Edits to a minibinder against a DUF4440 protein

The surface this binder covers, on a DUF4440 domain-containing protein from Lactobacillaceae, is built from strands, neighbouring loops and part of a helix. It mixes aromatic and aliphatic side chains with polar and charged ones. All structures and binding outcomes here are computed predictions, with no measured affinities behind them.

Target sequence: MRTATASEQAAILVCRQQIQALIDQDFDKLDQLIAPDAVFEHITGVTQTRDDWLRQIKLGRMQYFNSREEGIDVTVDGSTAVVISHDQLTARIYGMRQTWALATTTILAWRQDAWVIIKTKSRLY

Starting binder, with 65 residues and three helices: QEKMSREEIIERARRQIKIFEEMLAESDEYREVDKKNIREIIEKYRKGLETGDFDLLEFMVRYWV

Here is the predicted structure of the unmutated complex.
Amino acid sequence: MRTATASEQAAILVCRQQIQALIDQDFDKLDQLIAPDAVFEHITGVTQTRDDWLRQIKLGRMQYFNSREEGIDVTVDGSTAVVISHDQLTARIYGMRQTWALATTTILAWRQDAWVIIKTKSRLY
Amino acid sequence: QEKMSREEIIERARRQIKIFEEMLAESDEYREVDKKNIREIIEKYRKGLETGDFDLLEFMVRYWV
Repeated sequence: MRTATASEQAAILVCRQQIQALIDQDFDKLDQLIAPDAVFEHITGVTQTRDDWLRQIKLGRMQYFNSREEGIDVTVDGSTAVVISHDQLTARIYGMRQTWALATTTILAWRQDAWVIIKTKSRLY
Repeated sequence: QEKMSREEIIERARRQIKIFEEMLAESDEYREVDKKNIREIIEKYRKGLETGDFDLLEFMVRYWV
């Protein structure tokens, strides 16, 4: 197993912190980790902005309970990082509590001495 | 967020059902739990259309995992 660089480890940490902040409903942390102009593409191809997604969580329409990480990989190229994670995510959406096997591609940009999330795309694996 | 017309909600709900049905048709790639999840969502869309639950349907067509 190759040892990840400091930059790779930092990008991975942001993705893990985003998941934990969703579970904890730590909206201040989510605002730090996610760029204001970030977009989230769901498994259906529907996209949401950051503020719209966070609002639905605040309204209780989306709730995240747990994520079990099965794998995570990172590629850093200059000021861009791509993290691909495989998680068993348990969430309640539409009143249905379901566990999903999600492969999520997260694009991060290096801004103001930190990685911030600018895009995700999820698919089932 | 601008409220959708009922006609738009119905159109989008039917499109989402079709997307999920196409995913099930390709389902050799997916775990059985994910296929079960997809079937439950399709049923929730269909029940909403049958009963005219437009508040639920508008939420479902706007937001996802």

Each variant makes one edit to the binder and is compared with the current lead, the best design so far, which at first is the starting binder.

Is Q1R likely to strengthen binding?

Result: No, it is probably neutral. Q1, at the binder's N terminus, only grazes target D52 and R55, so it probably contributes little. The arginine variant cannot be placed reliably on the target and is not kept.

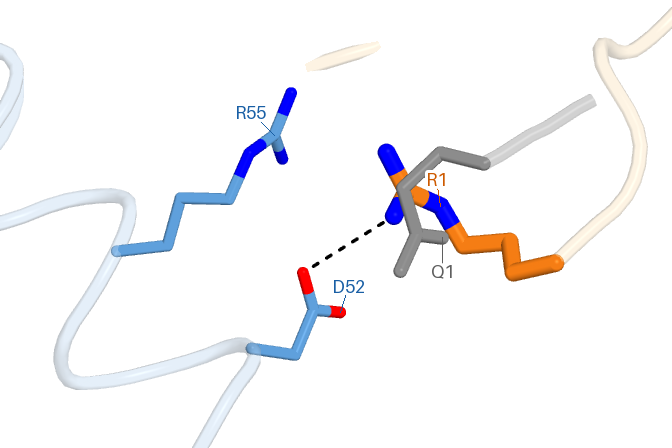
Q1R beside target D52 and R55, with the old side chain gray, the new one orange and target residues blue. These views use one predicted model apiece and draw its polar contacts as dashes; some don't hold up in repeat predictions, and the text doesn't count them.

Should I expect F20H to leave binding intact, or change it?

Result: Expect a change for the worse. F20, in binder helix 1, rests against target T44. Histidine is smaller and more polar, and may cover the threonine's methyl group less well, though the variant's placement is uncertain.

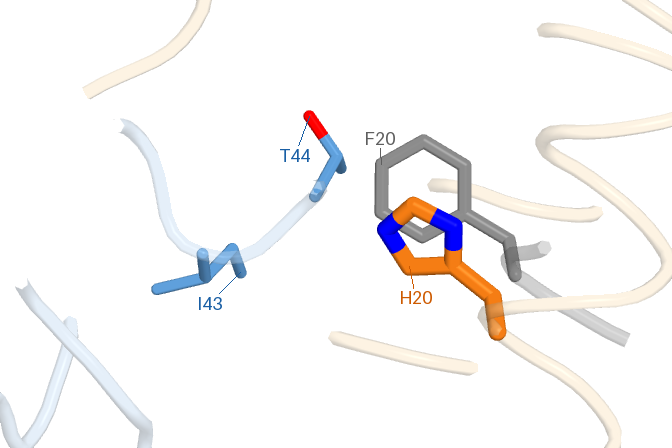
F20H with target I43 and T44.

Does predicted binding get worse or better with F59N?

Result: Worse, most likely. F59, in binder helix 3, lies against target R61 and Y94. No dependable arrangement emerges for the variant, but a short polar amide is plausibly a poor substitute for that broad nonpolar ring.

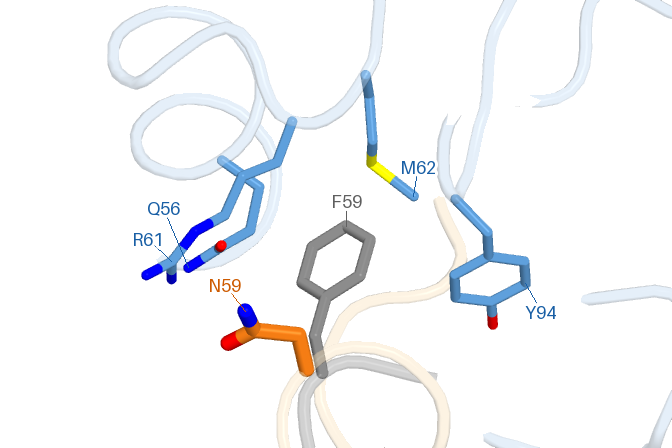
F59N, overlaid on the earlier design's pose, with target Q56, R61, M62 and Y94.

Is F20M predicted to strengthen or weaken binding?

Result: It is predicted to weaken it. Methionine keeps this helix 1 position nonpolar, yet its contacts cannot be modelled with confidence. Since histidine also loses ground, the contact with target T44 may need both the shape and the hydrophobicity of phenylalanine.

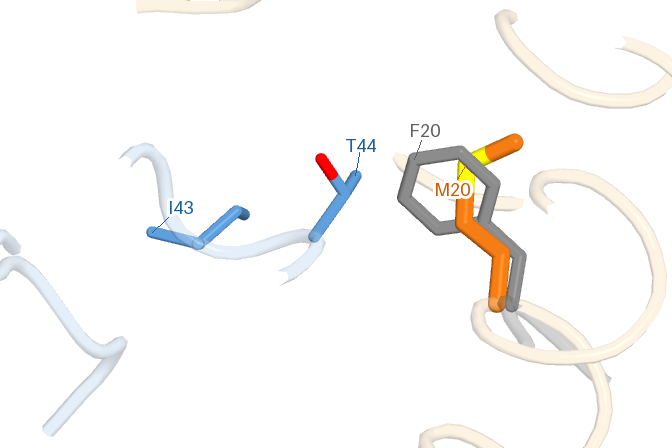
F20M with target I43 and T44.

Does F59Y improve predicted binding?

Result: No, it makes it worse. Tyrosine adds only a hydroxyl to the ring that meets target R61 and Y94. That group may be costly to bury or hard to fit, although the variant's geometry is too uncertain to tell.

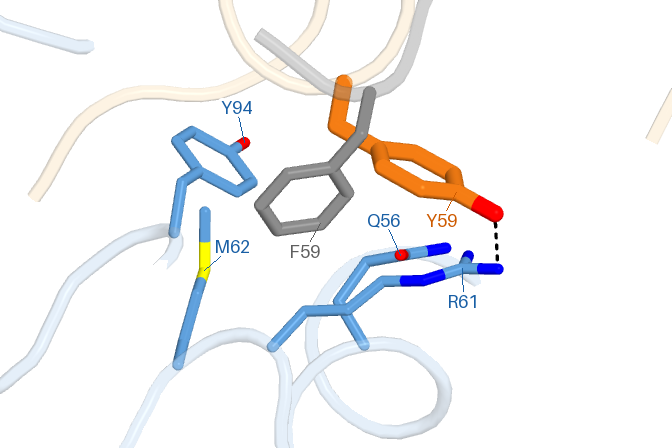
F59Y with target Q56, R61, M62 and Y94.

What is the predicted binding consequence of N37D?

Result: Decline. N37, in binder helix 2, sits against target Q98 and W100 and hydrogen-bonds to Q98 and the T99 backbone. Aspartate has a similar shape, but its charge may be unwelcome so close to the target strand. Its own contacts remain unresolved.

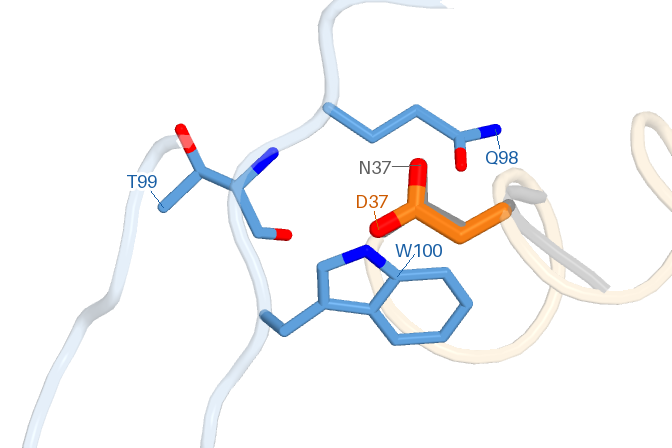
N37D, overlaid on the earlier design's pose, with target Q98, T99 and W100.

Is M23V likely to strengthen binding?

Result: No, it probably weakens it. M23, in binder helix 1, only brushes target I43 and L124, and the variant has no trustworthy placement, so contacts do not explain the loss. Valine's low preference for helices is one possible cause.

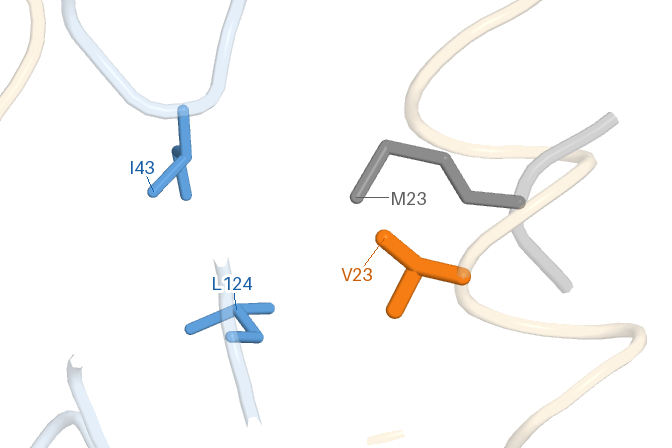
M23V with target I43 and L124.

Should I expect R31L to preserve binding, or change it?

Result: Expect a change for the worse. R31, in a binder loop, forms a salt bridge with target E70. The variant's contacts are uncertain, but leucine cannot make that charge pair, which may account for the decline.

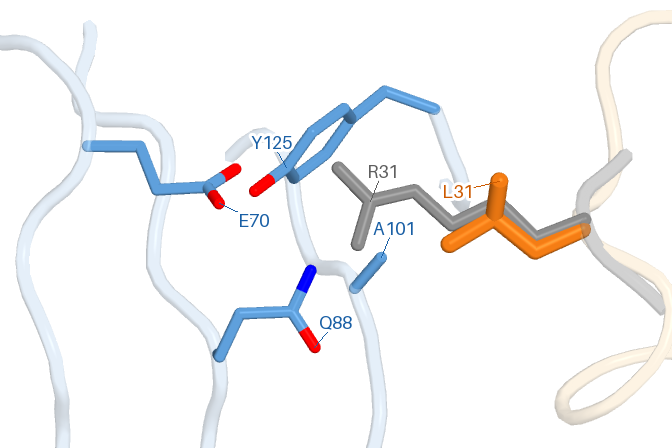
R31L, overlaid on the earlier design's pose, with target E70, Q88, A101 and Y125.

Is binding expected to get worse or better with F59E?

Result: Worse, most likely. Glutamate could in principle pair with target R61, but no reliable model supports this. As with asparagine and tyrosine, added polarity seems unsuited to the site beside target Y94.

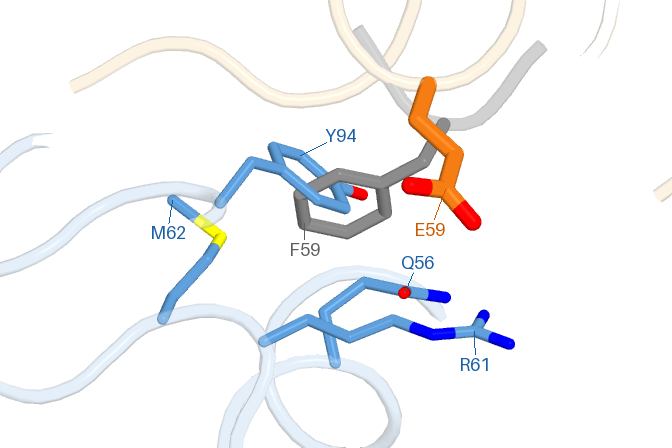
F59E with target Q56, R61, M62 and Y94.

Is W64G predicted to strengthen or weaken binding?

Result: It is predicted to strengthen it, and this variant becomes the current lead. W64, in the binder's C-terminal tail, presses against target H42, I43, T44, Y94 and W100, with a backbone hydrogen bond to H42. Glycine only skims target H42, M62, I93 and Y94.

Elsewhere, binder Q16 gains a hydrogen bond to target T44, binder I19 settles against that threonine, and binder I41 reaches target Y94, while binder V65 loses target I93. Removing the bulky ring and loosening the tail may let the helices seat better.

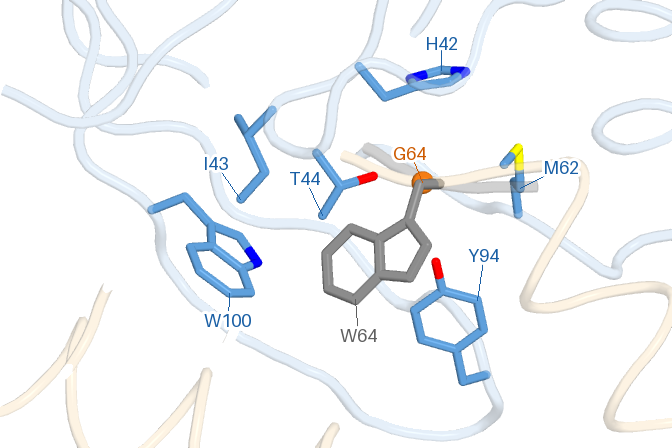
W64G with target H42, I43, T44, M62, Y94 and W100.

Does F59L improve predicted binding?

Result: No, it is roughly neutral and is not kept. In the current lead, F59 touches target Q56, R61, M62, I93 and Y94. Leucine retains R61 and Y94 and adds a backbone hydrogen bond to the latter. Binder L56 also gains target Y94, while binder Y63 loses its hydrogen bond to target Q56. Nonpolar character may matter more here than aromaticity, though the polar replacements were tested before W64G.

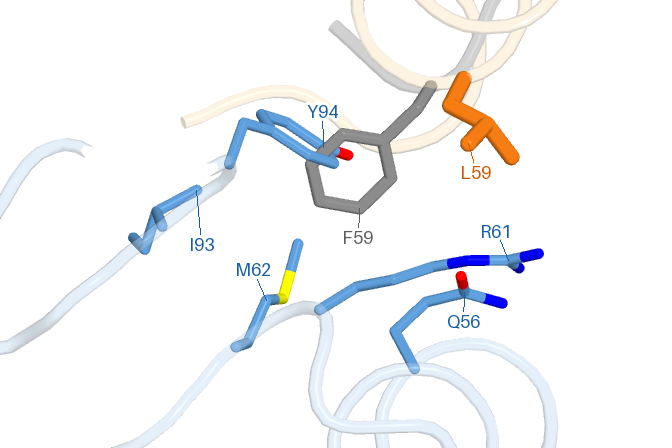
F59L with target Q56, R61, M62, I93 and Y94.

What is the expected effect of R31D on binding?

Result: Decline, and a large one. In the current lead, R31 hydrogen-bonds to target Q88, while the aspartate variant cannot be positioned reliably. Like leucine, aspartate lacks arginine's reach and hydrogen-bond donors, and it may also be repelled by target E70.

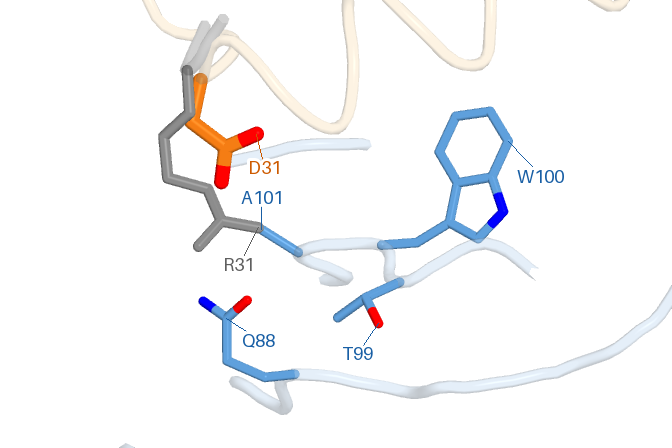
R31D, overlaid on the earlier design's pose, with target Q88, T99, W100 and A101.

Is Y63W likely to strengthen binding?

Result: No, it probably weakens it. Y63, in the binder's tail, lies against target Q48, D52, Q56 and M62, with a hydrogen bond to Q56 and a backbone one to Y94. Tryptophan picks up packing with target I93 and Y94 but loses D52 and both bonds. The larger ring apparently does not repay those polar contacts.

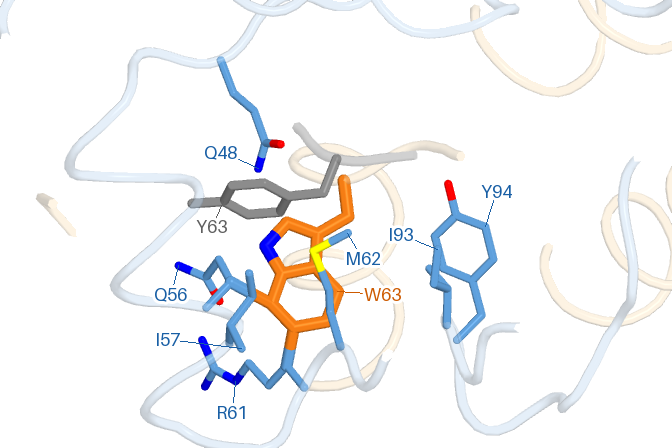
Y63W with target Q48, Q56, M62, I93 and Y94.

Should I expect E40V to leave binding intact, or change it?

Result: Expect a change for the worse. E40, in binder helix 2, hydrogen-bonds to target Q98. Valine trades this for contact with target M96, and binder I38 gains target L124. The polar link seems worth more than the added packing.

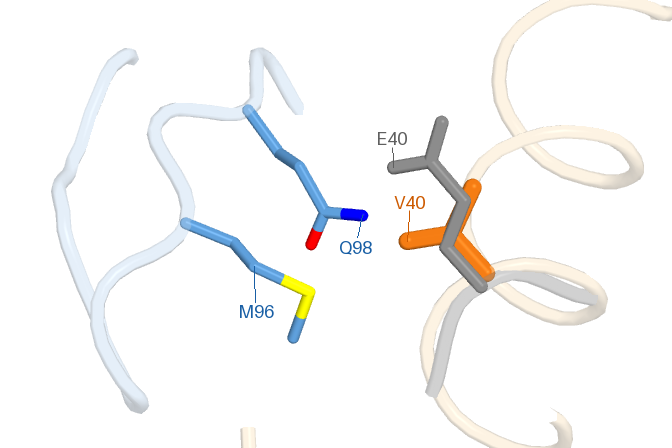
E40V with target M96 and Q98.

Does predicted binding get worse or better with N37S?

Result: Worse, most likely. Serine still hydrogen-bonds to target Q98 and touches W100, but loses asparagine's packing against Q98 and its bond to the target T99 backbone. Binder M23 also loses target L124. In this setting, the shorter side chain may not reach the strand well.

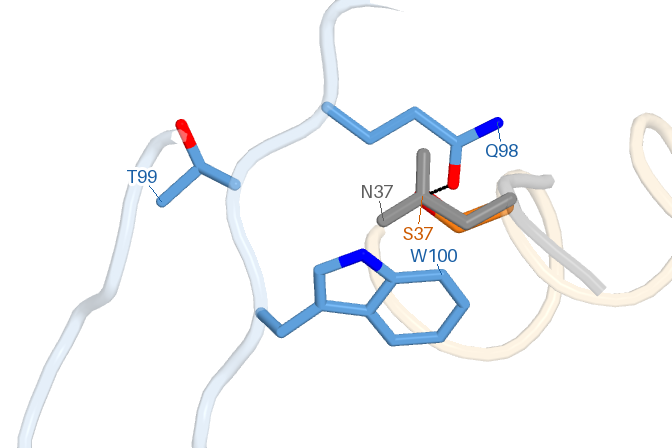
N37S with target Q98, T99 and W100.

Is D34N predicted to strengthen or weaken binding?

Result: It is predicted to strengthen it greatly, and the edit joins W64G in the current lead. D34, in binder helix 2, hydrogen-bonds to the target A101 backbone and touches L124. Asparagine keeps both contacts, leans on A101 and adds a bond to the target Y125 backbone. Its amide can donate hydrogen bonds as well as accept them, which probably lets it bridge these two segments.

Binder R31 also gains packing and a backbone-to-backbone bond with target Y125, and binder I38 shifts from target W100 to L124. These gains apparently outweigh losing the links from binder Q16 to target T44 and from binder I41 to target Y94.

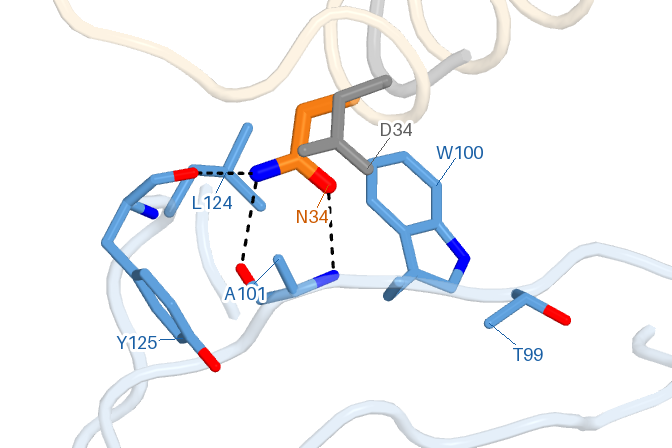
D34N with target T99, W100, A101, L124 and Y125.

Does N34Y improve predicted binding?

Result: No, it makes it far worse. Tyrosine keeps the contacts with target A101 and L124 but loses the bond to Y125. Binder R31 loses its salt bridge with target E70, its contact with A101 and its backbone bond with Y125. The bulky ring probably displaces this network, and gains at target Y94 and H42 do not compensate.

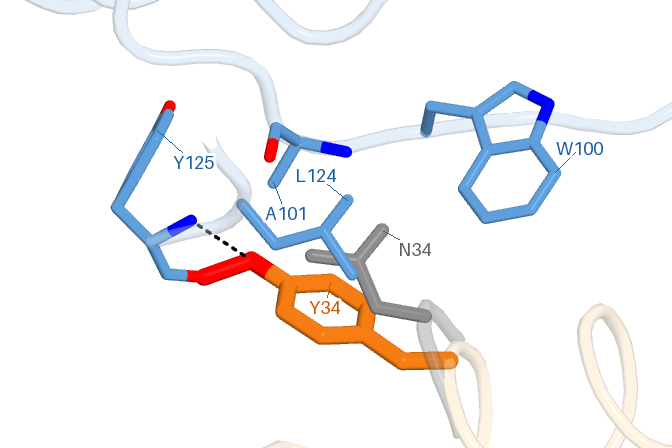
N34Y with target W100, A101, L124 and Y125.

What is the predicted binding consequence of N37S in the current lead?

Result: Improvement. The edit is carried forward. Serine now keeps all of asparagine's contacts with target Q98, T99 and W100. Binder M23, V33 and E40 gain packing on target T44, T99 and M96 respectively, while binder I41, L56 and F59 lose target M96, Y94 and I93.

The only sequence difference from the earlier N37S variant is D34N. Plausibly, binder N34 holds helix 2 where a short side chain can reach the target backbone.

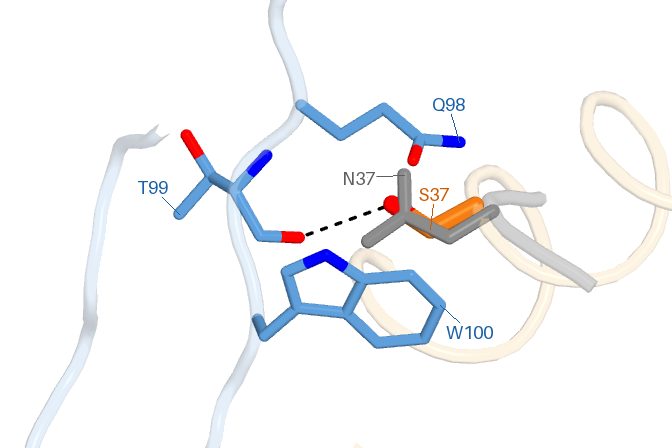
N37S with target Q98, T99 and W100.

Is I38A likely to strengthen binding?

Result: No, it probably weakens it. I38, in binder helix 2, rests on target L124, whereas alanine scarcely reaches W100. Binder I19 and F20 lose target T44, binder M23 loses target I43, and binder R31 comes near the like charge of target R68. Isoleucine's bulk may help set the angle of the whole binder.

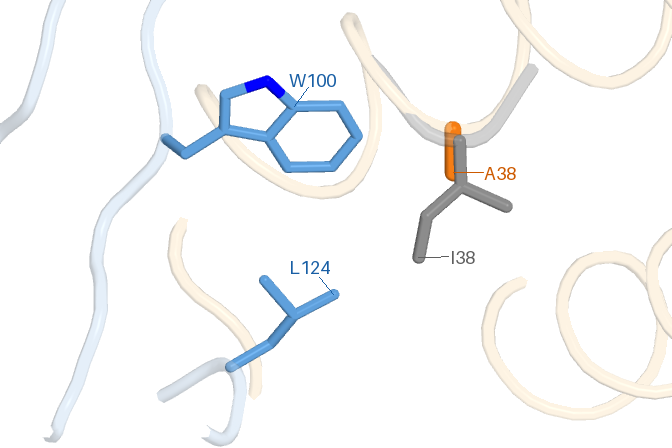
I38A with target W100 and L124.

The best design overall is D34N+N37S+W64G. Its predicted binding is far better than that of the starting binder, and its interface is modelled with confidence.

Final sequence: QEKMSREEIIERARRQIKIFEEMLAESDEYREVNKKSIREIIEKYRKGLETGDFDLLEFMVRYGV

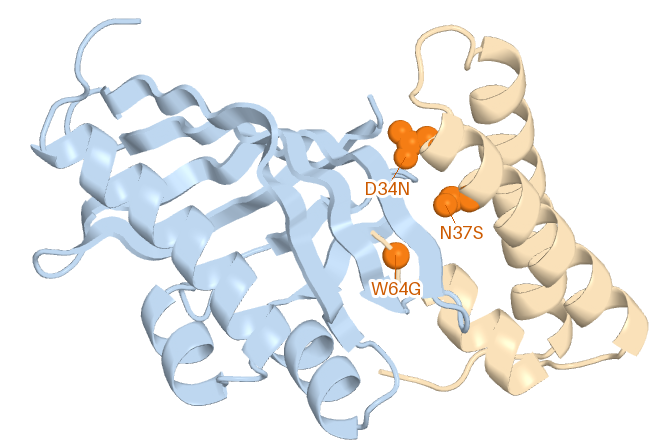
The final complex, with the target pale blue, the binder pale orange and side chains that differ from the start as orange spheres.

The predictions favor a binder whose helix 2 hydrogen-bonds to the target's backbone through compact, uncharged side chains: asparagine at 34 for target A101 and Y125 and, only with that in place, serine at 37 for target T99. Around these they favor arginine at 31 for target E70, glutamate at 40 for target Q98, and tyrosine at 63 for target D52 and Q56.

For nonpolar packing, they favor phenylalanine at 20 and methionine at 23 over the target's I43 and T44 loop, isoleucine at 38 against target L124, and phenylalanine or leucine at 59 beside target R61. Glycine is preferred to tryptophan at 64. They disfavor negative charge at binder positions 31, 34 and 37, polar groups at 59, a bulky ring at 34, a small side chain at 38, and trading the hydrogen bonds at 40 or 63 for more packing.